# A minibinder against a Bacillus beta helix protein

The starting design was a helical minibinder of 65 residues, lying across the strands and neighboring loops of its target, a right-handed beta helix domain-containing protein from Bacillus.

The target sequence: MAIRVVPTEFATVQAAIDAAVAGDSIQILAGTFDGFEVTKERLKIFGCGIRKTIIAGTPANISGDGVLVSANQTILQDFTVQGFDLNGNNVSSNNNVIVNVESSFNGDNGFEFFGEKNLIINCLLLLNSVQGIETTGDRNFIIKCESTQNKGEGFEIDSDCNKLIKSLAKENFADGIDIDDERSFNTIFGNTSIKNKGDGIEFDDDADFNNVIANLICNNGQSGIEIEALDDEITSRNVIDSNIIRNNGPEDDGSGILIRNFARNNSIRFNKLKDNTPFDIETQGDSADENTFDGNICENSSPPNLCT

The starting binder: MSIVEALFEFLNKNEGKDVEDLKKKFVKIAKKDHPEDAEEAAAVVDIIASSHYKITKDGKLEILD

Predicted complex (target, then binder):
């Protein structure tokens, strides 16, 4: 197990990676360095801190990703990735750990996780042109991340069995948090979604068996929570429990919780809603009768009998 | 030091011990040294122990080969 130092021992991060063997560490000193691809397993790659060690310039691949993690069990820690034409970080491998990394001003997502069982914690996703974080691989864990002012979603869950915990989606130009169509078994717990231009949290068509629990959802430009569905893409078996939902809503289409027609067998319970427009809870079509409402504290609903 | 870095240091010193006991011990350490992250400490142990270590059928921690 060796520590390889950039730029004093190796001129570039890629040169250090190319010389490394599994289990080695790469220390990146303060400064600005090109993108890199992690092709060897169990490397720890760490900088001097956000905005002190900066990954910018030549991307890791032709597509324009800044950092490409193609080997399993990589640890990325304590640096900024910024200004790349595509994703800041493309994580195509599994069981990686990313801690205290800023990904900002990238032409696509801050992070895209194609791999599974990755942990990202205490990261900042800022001013990216699409999402802050997108997951397309399963079983990823996103904990205490901040996704702010991205042109798309704060967090886009486009896969299954993921956990998004105690994270902040703030001032994004689309939704704060989005569970994409057909995605299941995701847990959205203890997050804050505020001042996003779209919904605070959205369930797309046929998103099933997801849990949205104990979130704070405030001041979003559309609904606080929206459940979308179609007659051939039923959104069902989701749990919306113990959320605090305040001051959300557009001028004409959205509510604190908006449940579209064809959403069925969802459980909406023990939420506290206040000052949402036009309603704290709104249902469309038959959805008031096709879902369960229990113990929700709110001021108004459509139909008028859904509040406790 | 981050809670993740602290956890790796802690686990590396505790090979052969029961992972559930180690989780309880690390939660106490996190409450003291990383109070802002302490609520997540148990989940972080579960994730890292299972992905960066081996857990025997008896629940003991082993370092990967």
């Amino acid at each position: 197990m060796a520590i390889r130092v950039v730029p004093t021992e190796f001129a570039t991060v890629q040169a250090a990676i190319d010389a490394a063997v599994a289990g080695d560490s790469i220390q990146i000193l303060a400064g600005t360095f090109d993108g890199f691809e992690v092709t060897k397993e169990r490397l720890k790659i760490f900088g001097c801190g956000i905005r002190k060690t900066i990954i910018a310039g030549t991307p890791a691949n032709i597509s324009g990703d800044g950092v490409l993690v193609s080997a399993n069990q990589t640890i990325l820690q304590d640096f900024t990735v910024q200004g790349f034409d595509l994703n800041g970080n493309n994580v195509s491998s599994n069981n990686n750990v990313i801690v205290n990394v800023e990904s900002s001003f990238n032409g696509d997502n801050g992070f895209e996780f194609f791999g599974e069982k990755n942990l990202i914690i205490n990261c900042l996703l800022l001013l990216n042109s699409v999402q802050g974080i997108e997951t397309t691989g399963d079983r990823n864990f996103i904990i205490k991340c901040e996704s702010t002012q991205n042109k798309g979603e704060g967090f886009e869950i486009d896969s299954d069995c993921n956990k998004l915990i105690k994270s902040l989606a703030k001032e994004n130009f689309a939704d704060g948090i989005d569970i994409d169509d057909e995605r299941s078994f995701n847990t959205i717990f203890g997050n804050t979604s505020i001042k996003n231009k779209g919904d605070g949290i959205e369930f797309d068509d046929d998103a099933d068996f997801n849990n949205v629990i104990a979130n704070l959802i405030c001041n979003n430009g559309q609904s606080g929570i929206e459940i979308e569905a179609l007659d051939d893409e039923i959104t069902s078996r989701n749990v919306i429990d113990s959320n605090i939902i305040r001051n959300n809503g557009p001028e004409d289409d959205g509510s604190g919780i908006l449940i579209r027609n064809f959403a069925r067998n969802n459980s909406i319970r023990f939420n506290k809603l206040k000052d949402n427009t036009p309603f704290d809870i709104e249902t469309q079509g038959d959805s008031a009768d096709e879902n369960t409402f229990d113990g929700n504290i709110c001021e108004n609903s459509s139909p008028p009998n859904l509040c406790t | 030091m981050s809670i993740v870095e602290a956890l790796f240091e802690f686990l590396n010193k505790n090979e052969g011990k029961d992972v559930e006991d180690l989780k309880k011990k690390f939660v106490k350490i996190a409450k003291k040294d990383h109070p802002e992250d302490a609520e997540e400490a148990a989940a972080v142990v579960d994730i890292i122990a299972s992905s960066h270590y081996k857990i025997t059928k008896d629940g003991k921690l082993e370092i990967l080969d």

All structures and binding outcomes here were computed, not measured.

From the binder's first helix, Val4 and Phe8 rested on target Val99 and Ile75, while Glu5 reached target Lys44 and Gln77. From its third helix, Ile47 and Ile48 lay against target Leu119, and Ser51 and His52 met target Gln73 and Asn95. An acidic binder stretch, Glu36, Asp37, Glu39 and Glu40, faced target Lys144 and Lys166. Each mutant was made from the best design so far, the template, and compared with it.

1. Leu64Ile, in the loop at the binder's tail, was predicted to be harmless, but brought no gain. Leucine had only grazed target Gln73, and its isomer did the same, so the template kept Leu64.

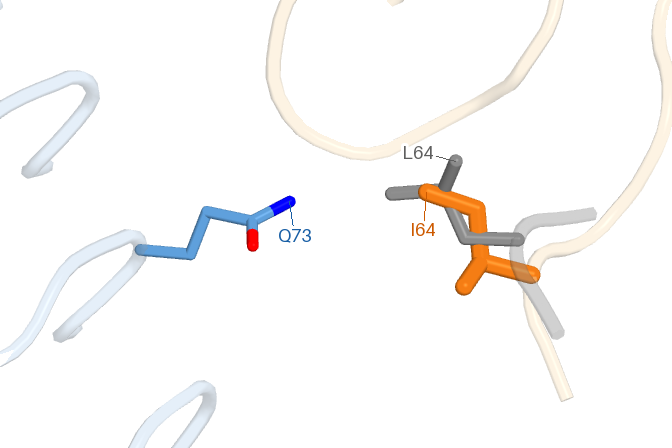
Leu64Ile beside target Gln73, with the old side chain in gray, the new one in orange and the target in blue. Throughout, dashed lines are the polar contacts of just the one model drawn; the text goes by what most predictions agree on, which may be fewer bonds.

2. Val4Phe, in the first helix, was predicted to destabilize the complex. Valine had rested against target Val99, whereas the mutant could not be placed reliably. An aromatic ring may have been too bulky for a spot that suited a small branched side chain.

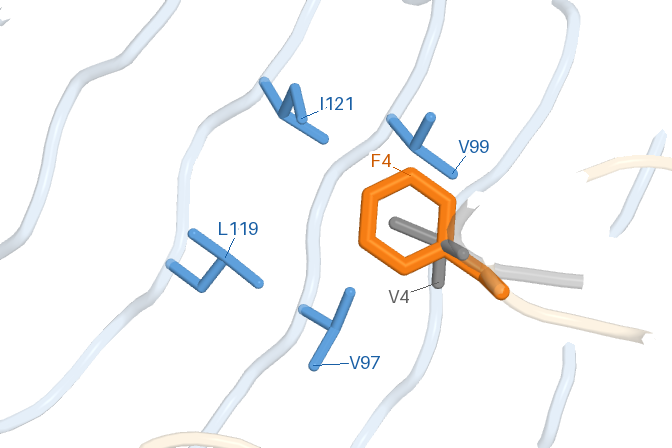
Val4Phe with target Val97, Val99, Leu119 and Ile121.

3. Phe8Tyr, one turn along that helix, scored level with the template and was not kept. Either ring lay against target Ile75, which suggested that the added hydroxyl made little difference to this hydrophobic contact.

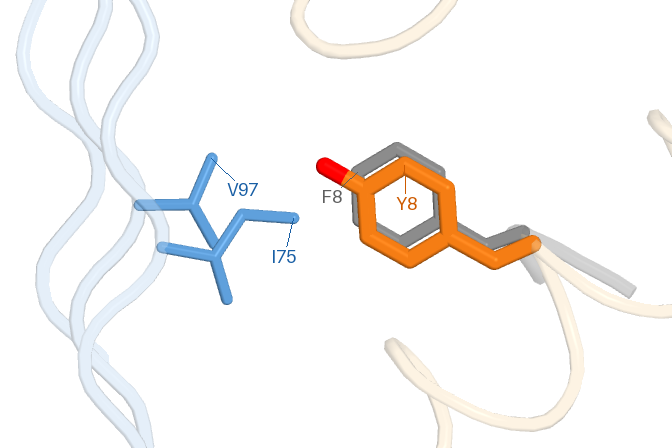
Phe8Tyr next to target Ile75 and Val97.

4. Phe8Val gave a poorer predicted binder. The ring that had covered target Ile75 was gone, and no dependable arrangement of the complex emerged. Since tyrosine had been tolerated, valine was probably too short to fill the same space.

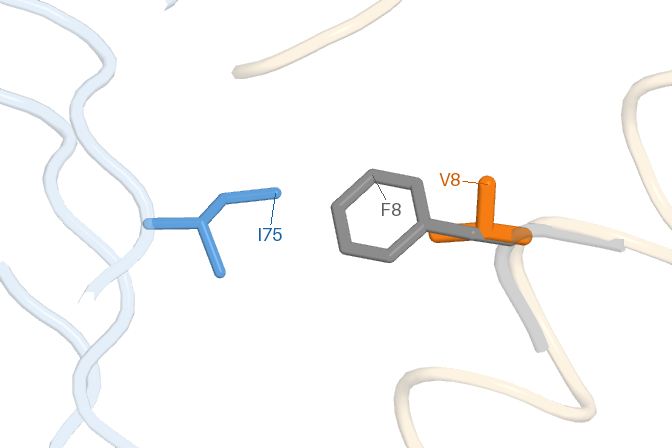
Phe8Val alongside target Ile75.

5. Ser51Tyr, in the third helix, scored below the template. Serine had nestled against target Asn95, with a backbone hydrogen bond to target Gln73. The mutant's placement was uncertain, but a large ring could plausibly have prevented so close an approach.

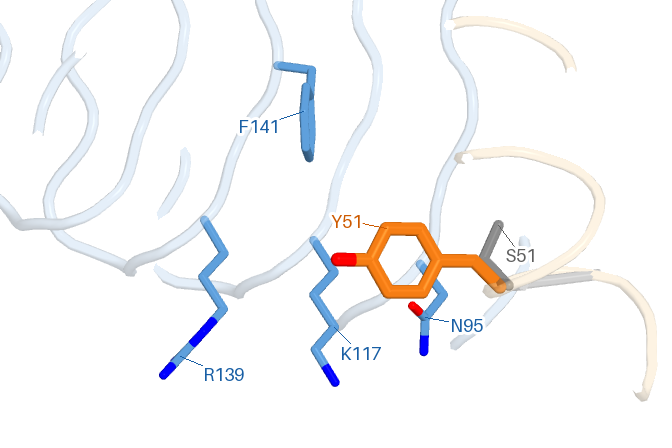
Ser51Tyr overlaid on the template's pose, with target Asn95, Lys117, Arg139 and Phe141.

6. Asp37Arg, in the loop before the third helix, was predicted to be harmful. Aspartate had leaned on target Lys144 and formed a salt bridge with it, while the mutant found no convincing fit. A likely cause was the positive charge now facing that lysine.

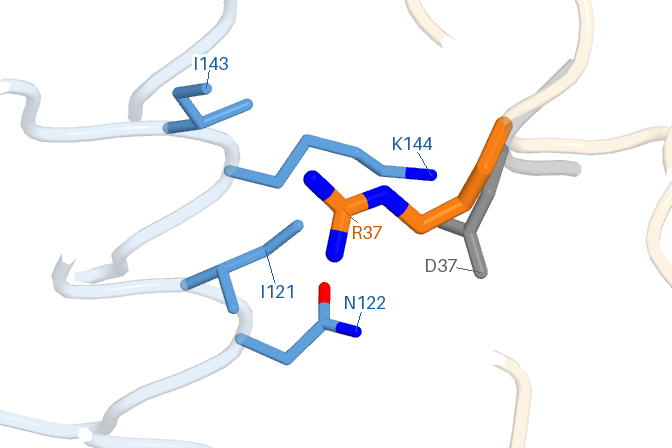
Asp37Arg superimposed on the template's pose, near target Ile121, Asn122, Ile143 and Lys144.

7. With His52Ser, in the third helix, the design became a poorer predicted binder. Histidine had contacted target Gln73 and Val97 and made a hydrogen bond to the backbone of target Asn95. Serine presumably lacked the reach to do this, though the mutant's structure was too uncertain to confirm it.

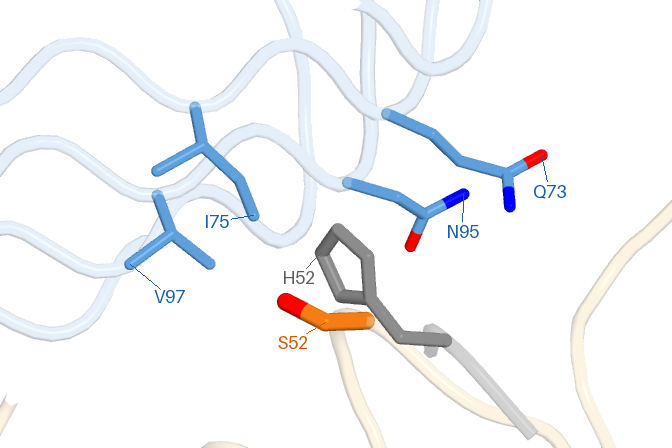
His52Ser among target Gln73, Ile75, Asn95 and Val97.

8. Asp37Lys, back in the loop, was predicted to destabilize the complex. The acid that had paired with target Lys144 became a base, and the binder's position was left in doubt. Together with the arginine mutant, this pointed to repulsion between like charges.

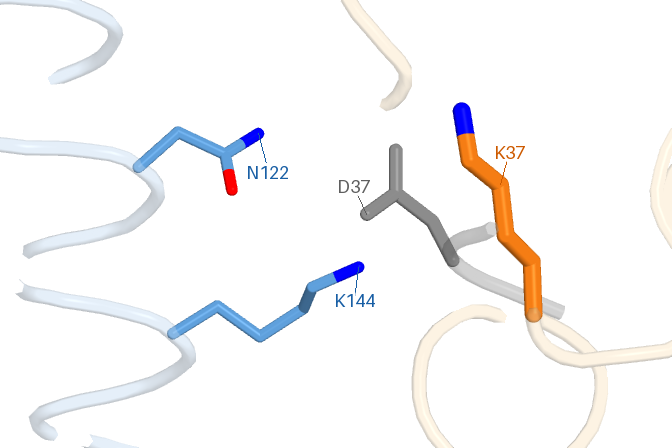
Asp37Lys laid over the template's pose, beside target Asn122 and Lys144.

9. The swap Ser51Leu was predicted to be harmful. Where serine had sat close to target Gln73 and Asn95, leucine yielded no trustworthy model of the interface. An aromatic and an aliphatic replacement had now fared alike, suggesting that this polar spot preferred a small residue.

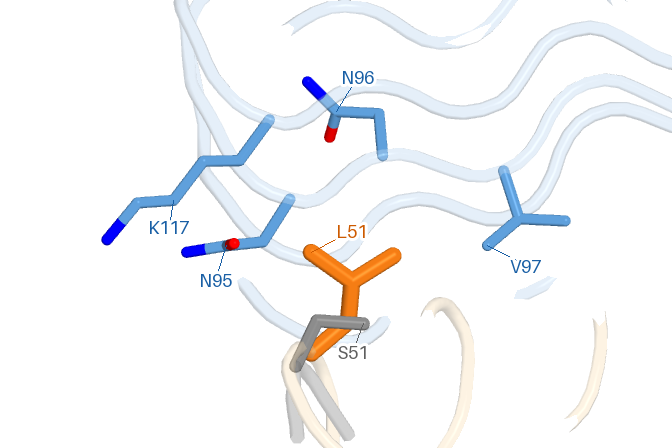
Ser51Leu mapped onto the template's pose, with target Asn95, Asn96, Val97 and Lys117.

10. Val44Ile, in the middle of the binder's third helix, scored far above the template. Valine had only skimmed target Leu119, Ile121 and Ile143, whereas isoleucine packed against Ile143. Its extra carbon apparently helped close a gap over these hydrophobic strand residues. This mutant became the template.

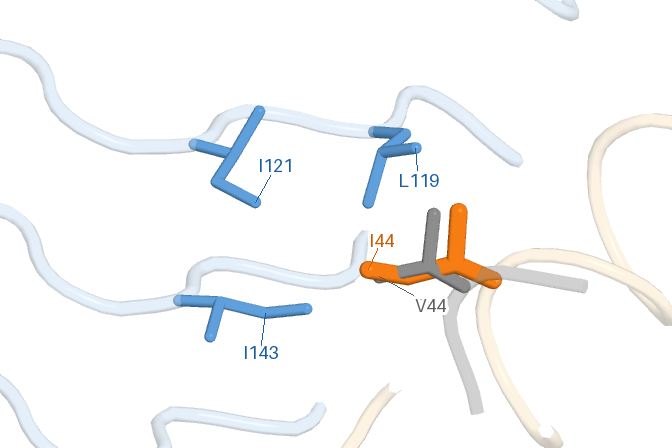
Val44Ile facing target Leu119, Ile121 and Ile143.

11. His52Arg produced a far poorer predicted binder. In the current template, histidine lay against target Gln73 and Val97, but the arginine mutant could not be positioned with confidence. With serine also disfavored, the site seemed to suit a compact ring better than either a short polar group or a long charged one.

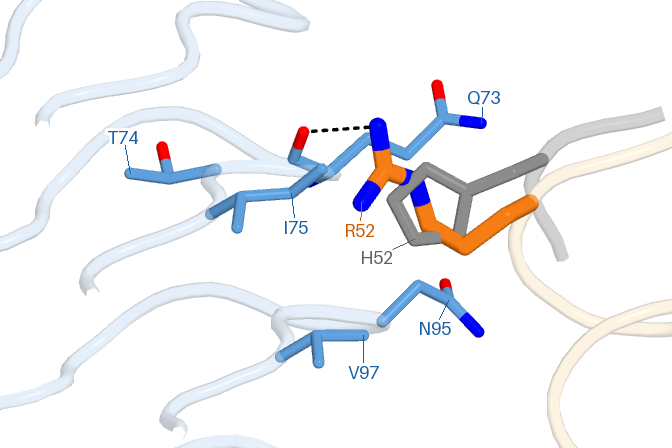
His52Arg with target Gln73, Thr74, Ile75, Asn95 and Val97.

12. Glu5Asp, in the first helix, was predicted to stabilize the complex. In this template, glutamate touched and hydrogen-bonded to target Gln77 but sat near the like charge of target Asp78. The shorter aspartate kept the hydrogen bond and formed a salt bridge with target Lys44. Better charge pairing probably explained the gain, which came even though binder Ile44 lost its packing against target Ile143. The swap was carried forward.

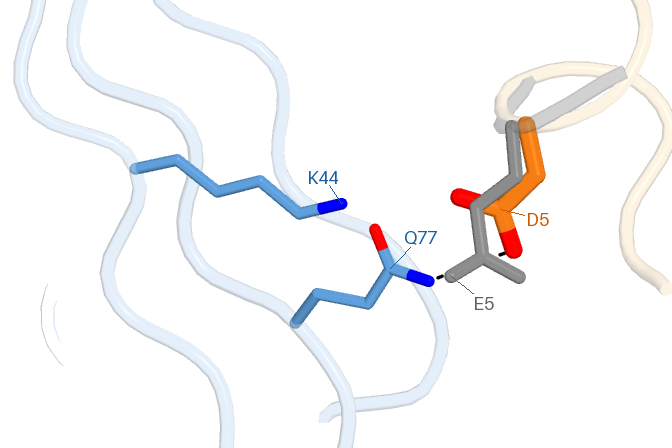
Glu5Asp beside target Lys44 and Gln77.

13. Glu40Gln, early in the third helix, scored about the same as the template. Glutamine still lay against target Ile143, Ile165 and Lys166 but gave up the salt bridge to that lysine, while binder Ile44 regained its contact with target Ile143. Either these changes offset each other or the charge mattered little. Glu40 stayed.

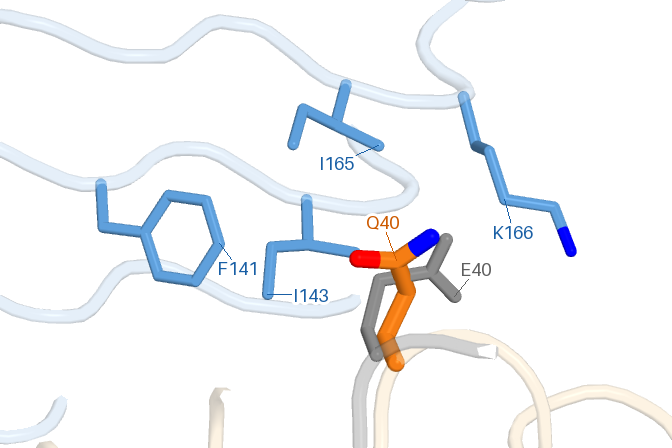
Glu40Gln near target Phe141, Ile143, Ile165 and Lys166.

14. Asp5His was predicted to be very harmful. Aspartate had engaged target Lys44 and Gln77, and with histidine the binder had no well-defined seat. A bulkier, mostly neutral ring could not supply the salt bridge, which may account for the drop.

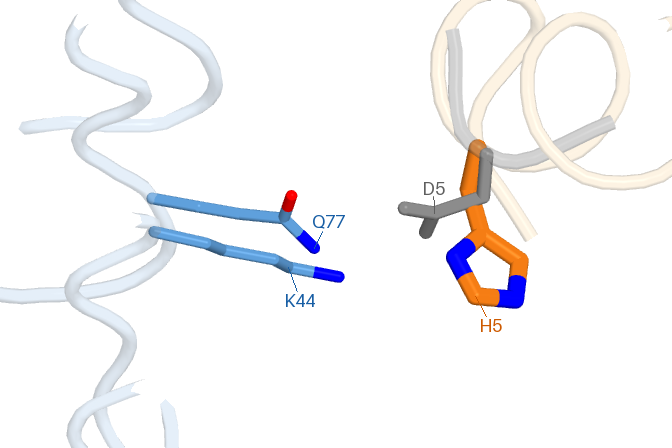
Asp5His with target Lys44 and Gln77.

15. Ala43Leu, in the third helix, made a better predicted binder. Both residues rested on target Phe141, so no new partner explained the gain. The larger leucine may simply have buried more of the aromatic ring. It joined Ile44 and Asp5 in the template.

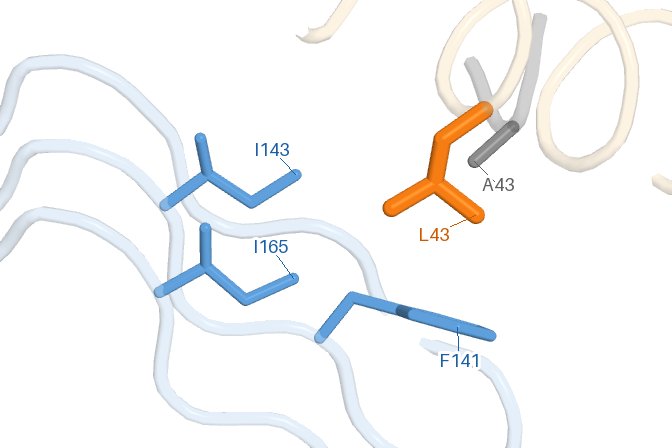
Ala43Leu opposite target Phe141, Ile143 and Ile165.

16. Asp37Tyr, in the loop, was predicted to be harmless, with no clear benefit. Tyrosine traded the salt bridge to target Lys144 for packing against that lysine and target Ile121, and binder Glu40 picked up a contact with target Ile165. The bridge thus looked replaceable, which fitted the idea that arginine and lysine had suffered from their charge. The template retained Asp37.

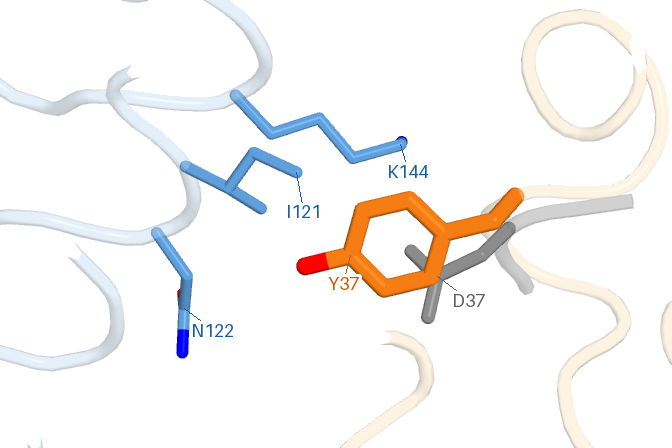
Asp37Tyr next to target Ile121, Asn122 and Lys144.

The best design overall was mutant 15, which combined Glu5Asp, Ala43Leu and Val44Ile. It scored far above the starting design, and its interface was predicted with confidence.

Its sequence: MSIVDALFEFLNKNEGKDVEDLKKKFVKIAKKDHPEDAEEAALIVDIIASSHYKITKDGKLEILD

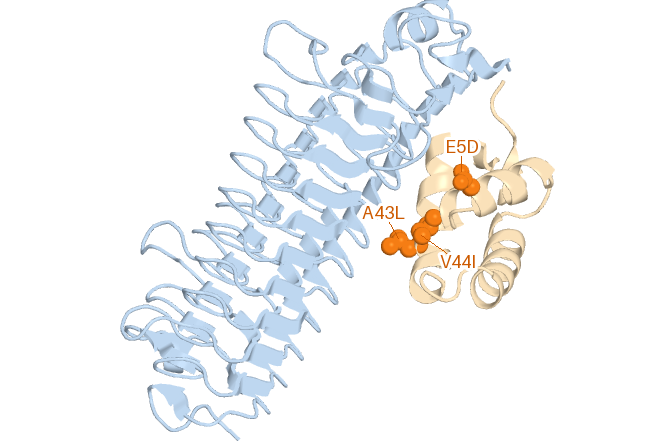
The whole final complex, with the target in pale blue, the binder in pale orange and the side chains from Glu5Asp, Ala43Leu and Val44Ile as orange spheres.

So what did this target want from a binder? The predictions favored a third helix with aliphatic side chains long enough to reach the hydrophobic strands. In the final model, binder Leu43, Ile44, Ile47 and Ile48 covered target Leu119, Ile121 and Phe141, and the largest gain had come from isoleucine at position 44. On the first helix, they favored a compact valine at position 4 against target Val99 and an aromatic ring at position 8 against target Ile75.

Around that core, the predictions favored a short acid at binder position 5 for target Lys44 and Gln77, a small serine at 51 beside target Asn95, and histidine at 52 against target Gln73, Ile75 and Val97. Binder acids at 37, 39 and 40 paired with target Lys144 and Lys166, although tyrosine at 37 or glutamine at 40 served about as well. The binder changes to avoid, by these predictions, were positive charge at 37, extra bulk at 4 or 51, a small side chain at 8, histidine at 5, and serine or arginine at 52.